# Mutating a minibinder against a Dermacoccus death-on-curing toxin

The binder covered a mostly helical surface of its target, a death-on-curing family toxin from a Dermacoccus type II toxin-antitoxin system. Leucine, alanine and aromatic side chains dominated this surface, with polar residues and short strands alongside. All structures and effects on binding described here were computed, not measured.

Target sequence: MVFGEDVYPGILMKAAALVHSLAKNRALVDGNKRTALGAFWLFLALDGTHLVGSDDERYEFMLDVAAGGLDDVGVIAERLRDLTEPM

Starting binder: PNFSPSVFGRVAREMVKLGLMTEEQAQVFAELGFEVEEEHPNFEDLSSEEQKEIGLEKRKAFKEEFQ

Structure prediction before any mutation:
């Protein structure tokens, strides 16, 4: 069962899959990156993870994903380790 | 305030498509996102610790909804 077998194990892989999919669907292209960061922050928070880093660091992450410079879910998850902490 | 209900809705639908949340969880996610925007219109000006406290509050509310 899909919900019983986690396709993206761990919160960082799930968050990486989310932001990667949003970039592929061009949800991050229209100047909505700051609002998408808010939604992303909330997604992590609900699972017990706090999004850290300066505004500039978080925005740079979103730019890298949106521009296709980070196009691998695993690489995105590794970058997120530097931008997150457990609650 | 930079939170937009339309962006939260798009994110919520993507979460359901990816199997990260159920439709019911995604609905509550969108409602909580709207609450943060209403209660904290200057959210991005808050310290990291203040943002974390808000996150803990919303996580508690989310868990209580789905116990």
């Amino acid at each position: 069962m899909v919900f019983g077998e986690d396709v993206y194990p761990g919160i960082l892989m799930k968050a990486a899959a989310l932001v990667h999919s949003l970039a592929k669907n061009r949800a991050l292209v229209d100047g909505n990156k700051r609002t998408a960061l808010g939604a992303f922050w909330l997604f992590l928070a609900l699972d017990g993870t706090h999004l850290v880093g300066s505004d500039d660091e978080r925005y740079e992450f979103m730019l890298d994903v949106a521009a296709g410079g980070l196009d691998d879910v695993g690489v995105i998850a590794e970058r997120l380790r530097d931008l997150t902490e457990p609650m | 305030p930079n939170f937009s209900p339309s962006v939260f809705g798009r994110v919520a639908r993507e979460m359901v498509k990816l199997g990260l949340m159920t439709e019911e969880q995604a609905q509550v996610f969108a409602e909580l996102g709207f609450e943060v925007e209403e209660e904290h219109p200057n959210f991005e000006d808050l310290s990291s610790e203040e943002q974390k406290e808000i996150g803990l509050e919303k996580r508690k509310a989310f868990k209580e909804e789905f116990q």

The 67-residue binder laid its first helix against target Leu18, Leu22 and Ala39, and its second against Trp41, Leu42, Phe43 and Leu46. Its third reached target His50, Glu85 and Met87. Each mutant was made from, and compared with, the incumbent, the best design at that point.

## F8Y/F43L

F8Y/F43L left predicted binding about the same, and the starting design remained the incumbent. In the binder's first helix, Tyr8 kept phenylalanine's contact with target Ala39 and added Thr35 and Gly38. Binder loop residue 43 still met target Trp41, suggesting that leucine could stand in for the ring.

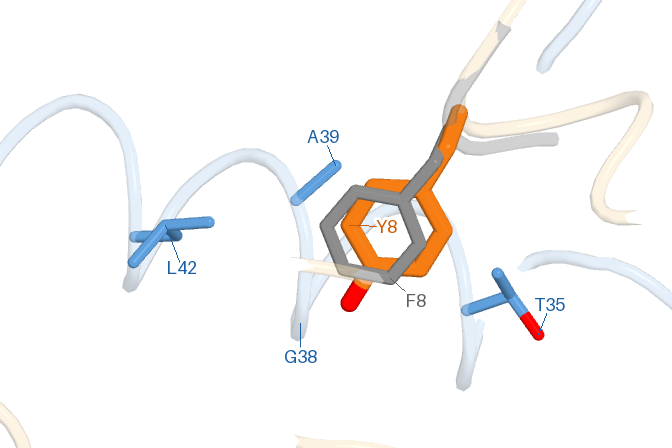
F8Y beside target Thr35, Gly38 and Ala39, with the old side chain gray, the new one orange and target residues blue. These views use one predicted model apiece and draw its polar contacts as dashes; the discussion ignores those that don't recur across predictions.

## V7M/L20D

With V7M/L20D, predicted binding was far weaker. Binder Met7, in the first helix, kept target Thr35 and traded Asn32 for Ala36 and Ala39. Binder loop residue Asp20 kept target Lys14 but lost Phe43, while binder Lys52 lost its salt bridge to target Glu85. A carboxylate beside a hydrophobic patch was a plausible cost, though neither mutation was tested alone.

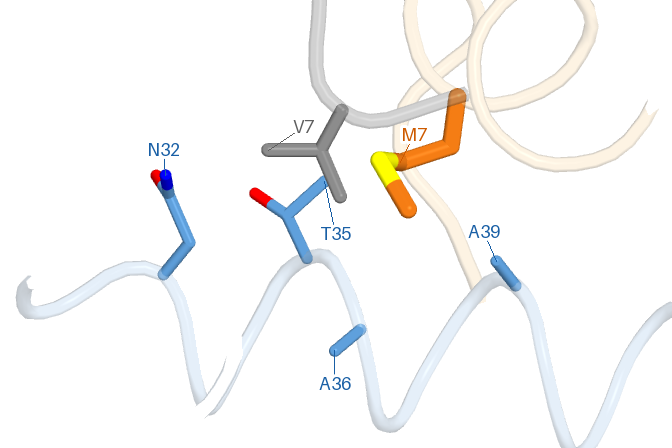
V7M with target Asn32, Thr35, Ala36 and Ala39.

## E14K/F62R

E14K/F62R also weakened predicted binding greatly. Glu14, in the binder's first helix, had hydrogen-bonded to target Ser21 and Asn25 and rested against Leu18 and Leu22; lysine only grazed them. Binder Arg62, in the third helix, still contacted target Leu46, but brought a charge to that nonpolar side chain. Either change could have contributed.

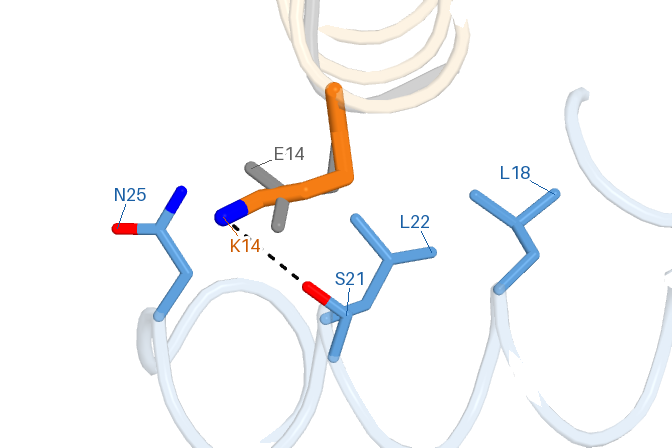
E14K near target Leu18, Ser21, Leu22 and Asn25.

## N2L/E14L

Predicted binding hardly changed with N2L/E14L. Binder Leu2, in the opening loop, kept a backbone hydrogen bond to target Thr35 and added contact with Arg34. Binder Leu14 gave up glutamate's hydrogen bonds but stayed against target Ser21 and Leu22, so those bonds appeared dispensable in this mutant.

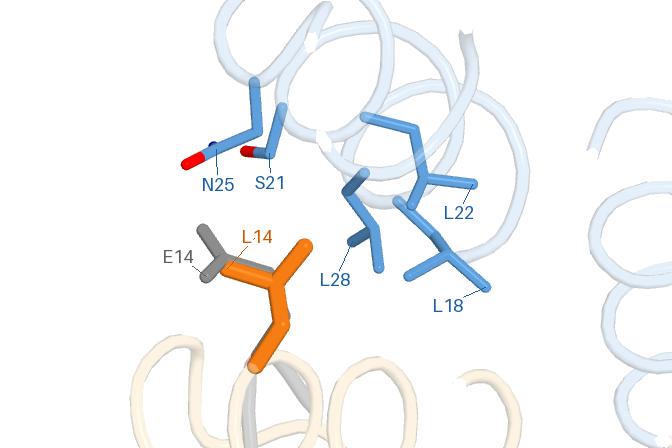
E14L among target Ser21, Leu22, Asn25 and Leu28.

## L18F/R59M

The L18F/R59M mutant had much weaker predicted binding. It could not be placed reliably on the target, leaving its contacts unknown. Previously, binder Leu18 in the first helix had touched target Leu18 and Ser21, and binder Arg59 in the third had lain against target Ala45, Leu46 and Gly48. Crowding by the ring or loss of the arginine might have been responsible.

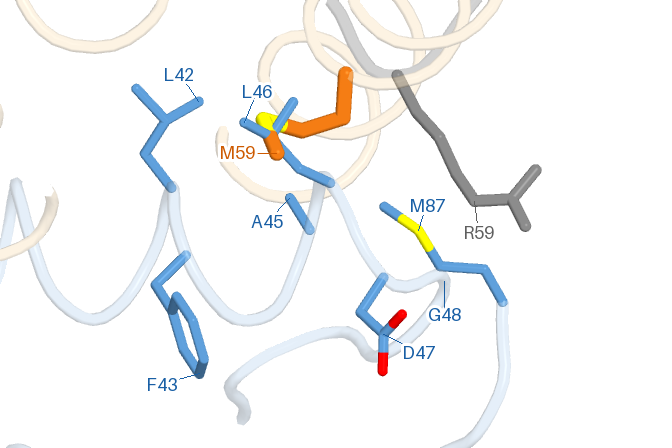
R59M laid onto the earlier design's pose, near target Ala45, Leu46 and Gly48.

## F3P/R59L

F3P/R59L made predicted binding far weaker, and no trustworthy pose emerged. Binder Phe3, in the opening loop, had covered target Gly38; proline removed that aromatic ring and restricted the backbone. Both mutants lacking binder Arg59 fared badly, which suggested a role for it, although each carried a second mutation.

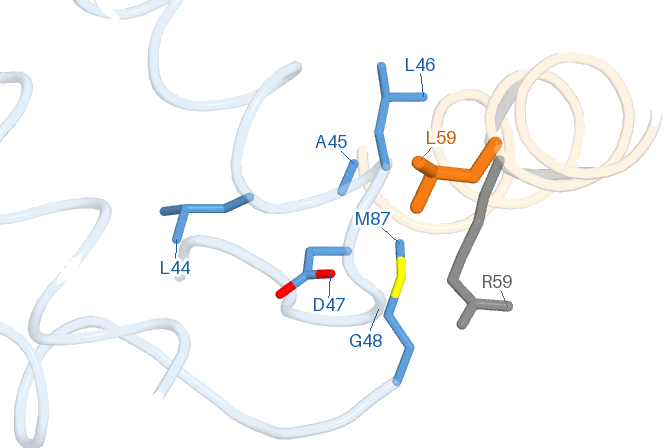
R59L overlaid on the earlier design's pose, with target Leu46, Asp47 and Gly48.

## E14R/L56K

For E14R/L56K, predicted binding was much weaker. The pose shifted, and neither new side chain held a steady contact, whereas binder Glu14 had bonded to target Ser21 and binder Leu56, in the third helix, had touched target Met87. Binder Val11 also lost target Leu18 and Leu22. The contacts did not reveal which mutation drove the shift.

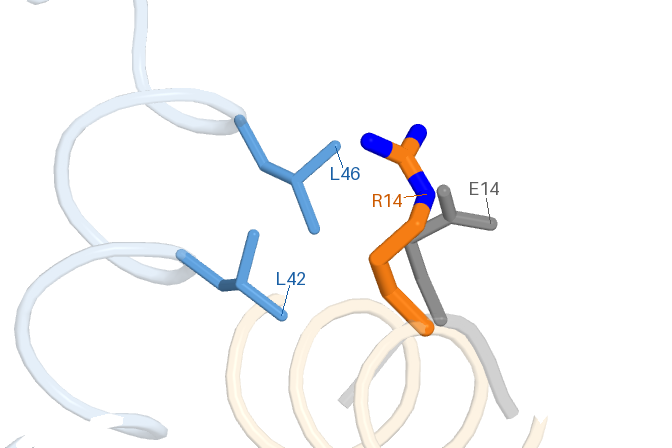
E14R with target Leu42 and Leu46, the old binder laid onto the new pose.

## S4D/F62A

S4D/F62A was roughly neutral for predicted binding. Binder loop residue 4 went from brushing target Thr35 to forming a backbone hydrogen bond with it. Binder Ala62 scarcely reached target Leu46, but binder Phe66 now did, perhaps compensating for the missing ring.

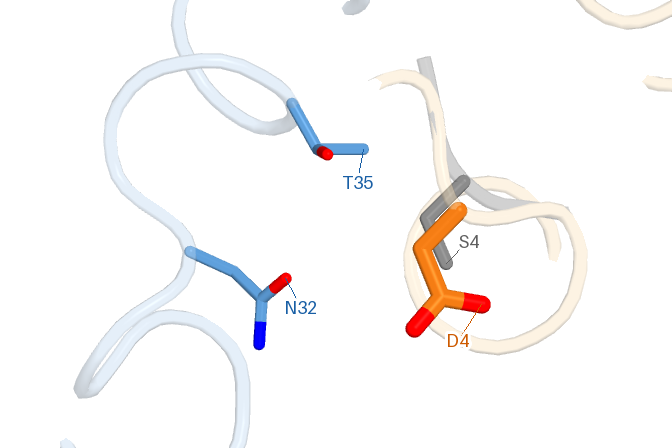
S4D beside target Asn32 and Thr35.

## R10L/L20I

After R10L/L20I, predicted binding stayed level with the incumbent's. Binder residue 10, in the first helix, lost its contact with target Ala27. Binder Ile20 kept both target Lys14 and Phe43, unlike the earlier aspartate, consistent with a preference for a hydrophobic side chain there.

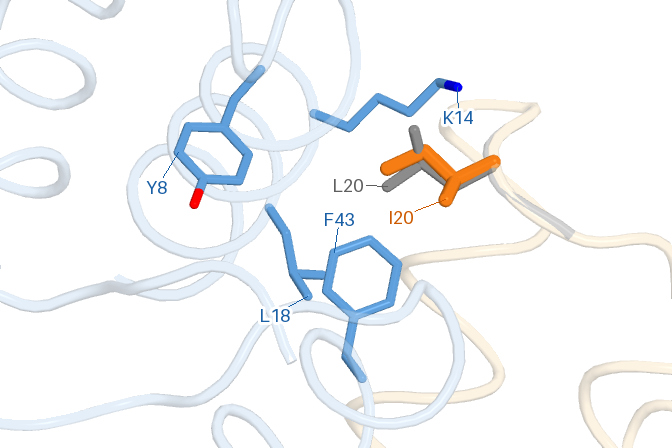
L20I with target Tyr8, Lys14, Leu18 and Phe43.

## L32F/L56F

L32F/L56F made little difference to predicted binding. In the binder's second helix, Phe32 only skimmed target Leu46, which leucine had contacted more fully. Binder Phe56 retained target Met87. Together, the larger side chains offered no evident advantage.

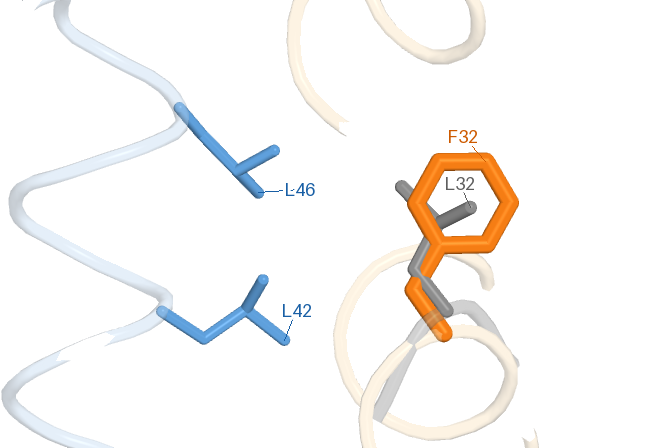
L32F next to target Leu42 and Leu46.

## E14Q/I54T

E14Q/I54T sharply weakened predicted binding and left the binder's placement uncertain. Binder Ile54, in the third helix, had rested on target Trp41, a ring that the smaller, more polar threonine might cover poorly. Binder position 14 had tolerated leucine, making I54T the likelier cause, though glutamine could not be excluded.

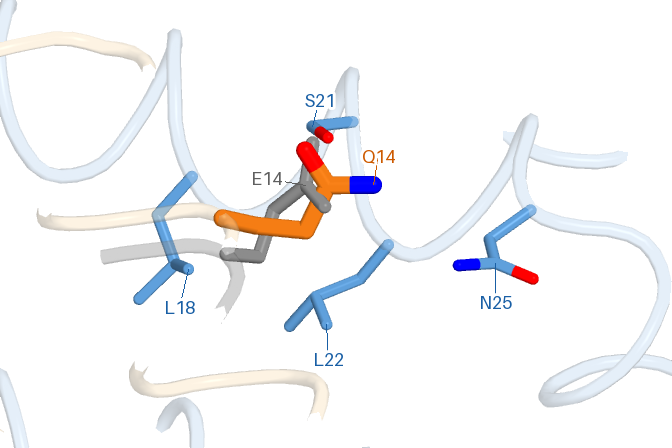
E14Q near target Leu18, Ser21, Leu22 and Asn25.

## M15I/F34E

M15I/F34E gave stronger predicted binding and became the incumbent. Binder Ile15, in the first helix, touched target Leu18 and Phe43, as methionine had. Binder position 34, in the second helix, had no steady target contact before or after. Elsewhere, binder Arg10 moved from target Ala27 to Leu28, hydrogen-bonding to its backbone. The less flexible isoleucine may have suited the hydrophobic patch, or glutamate a position outside the interface; their effects were not separated.

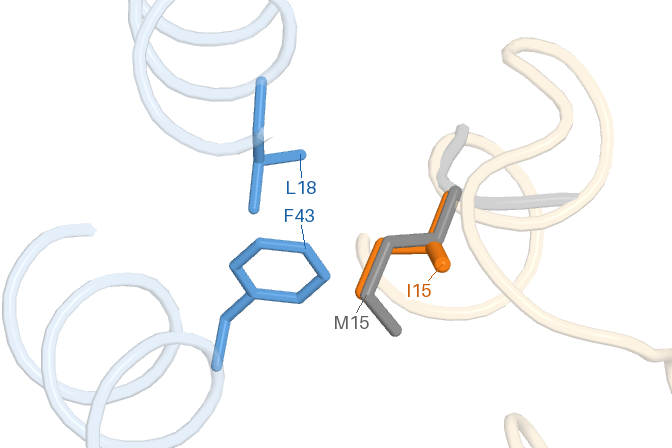
M15I against target Leu18 and Phe43.

## R10L/E14R

On the new incumbent, R10L/E14R left predicted binding essentially unchanged. Binder Leu10 lost the hydrogen bond to target Leu28, while binder Arg14 kept one to target Ser21 and lay against Leu22. Arginine at 14 was therefore tolerable here, so its earlier result probably depended on the partner mutation or the surrounding sequence.

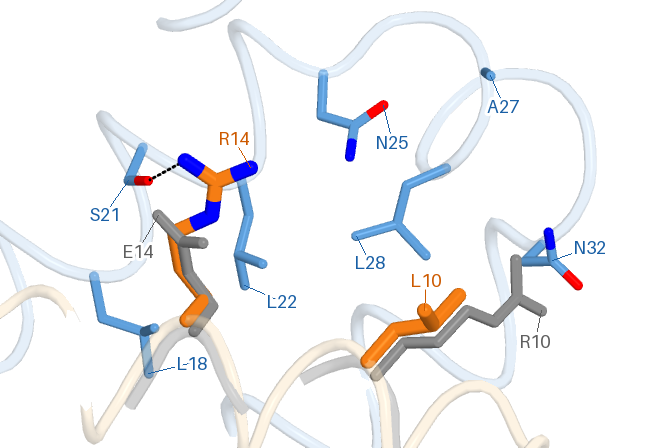
R10L/E14R with target Ser21, Leu22, Ala27 and Leu28.

## K52R/L56V

K52R/L56V produced no clear change in predicted binding. In the binder's third helix, Arg52 preserved the salt bridge to target Glu85 and contact with His50, exchanging contact with Met87 for a hydrogen bond to the Pro86 backbone. The smaller binder Val56 still reached target Met87.

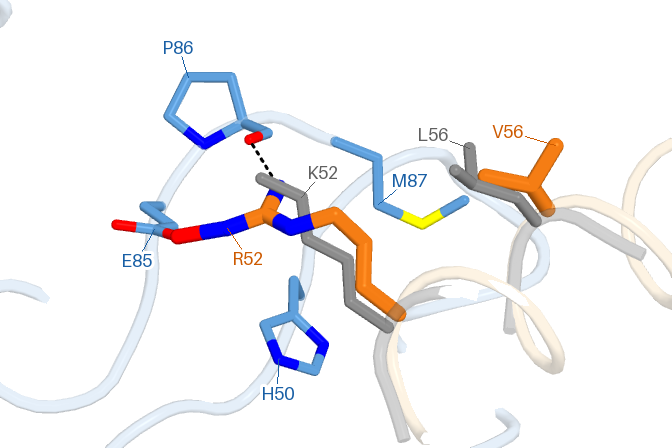
K52R/L56V beside target His50, Glu85, Pro86 and Met87.

## K52M/L56F

With K52M/L56F, predicted binding was weaker. Binder Met52 still touched target His50 and Met87 but could not form the salt bridge to Glu85, and binder Phe56 made only glancing contact with target Met87. Since L56F had been tolerated in an earlier mutant, the lost charge pair was the more likely explanation.

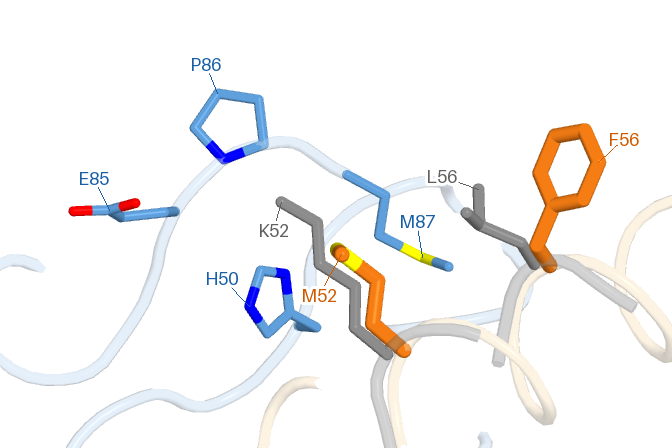
K52M/L56F near target His50, Glu85 and Met87.

## M21K/L56K

M21K/L56K strengthened predicted binding, and both mutations were carried forward. Binder loop residue 21 stayed on target Phe43 and binder residue 56 on target Met87, presumably through the lysines' hydrocarbon stems. Binder Gln51 gained a hydrogen bond to target Asp55. Added positive charge may have suited this acidic target, but L56K had also appeared in a much poorer mutant, so any benefit seemed to depend on context.

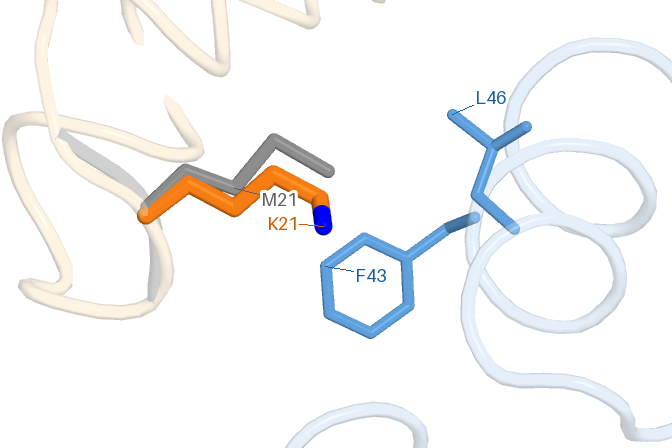
M21K with target Phe43 and Leu46.

## F8V/R10I

F8V/R10I led to far weaker predicted binding, with no dependable bound arrangement. Binder Phe8 had covered target Thr35, Gly38 and Ala39, and binder Arg10 had bonded to target Leu28. As position 10 had accepted leucine and position 8 tyrosine, losing the aromatic ring over these small target residues was the likelier cause.

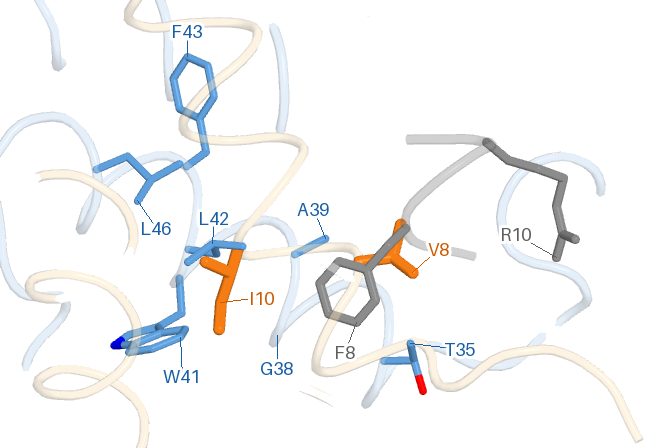
F8V/R10I laid onto the earlier design's pose, near target Thr35, Gly38 and Ala39.

## M15I/M21K/F34E/L56K

The best design overall carried M15I/M21K/F34E/L56K. Its predicted binding was far stronger than the starting design's, and its interface was modelled with confidence.

Final binder: PNFSPSVFGRVAREIVKLGLKTEEQAQVFAELGEEVEEEHPNFEDLSSEEQKEIGKEKRKAFKEEFQ

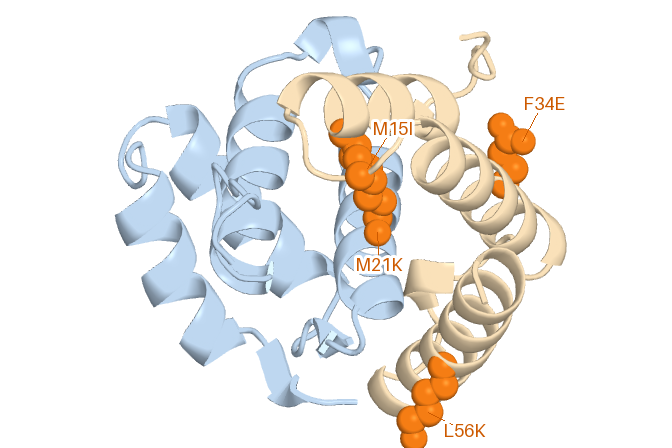
The whole final complex, with the target pale blue, the binder pale orange and side chains that differ from the start as orange spheres.

## What this target wants from a binder

The predictions favored hydrophobic cover of the target's helices. Binder Val11, Ile15, Leu20 and Phe29 spanned target Leu18, Ala39 and Phe43, while binder Val36, Phe43 and Ile54 gathered on target Trp41. They also favored an aromatic ring at binder position 8, a lysine or arginine at 52 facing target Glu85, and binder Arg59, which in the final model hydrogen-bonded to the backbone of target Leu46. Binder positions 10, 14 and 56 accepted varied chemistry, depending on context.

The predictions argued against aspartate at binder position 20, a small side chain at 8, threonine at 54, and neutral replacements at 52 or 59. Because every mutant carried two mutations, these preferences remained inferences, and M15I/F34E and M21K/L56K were supported only as pairs.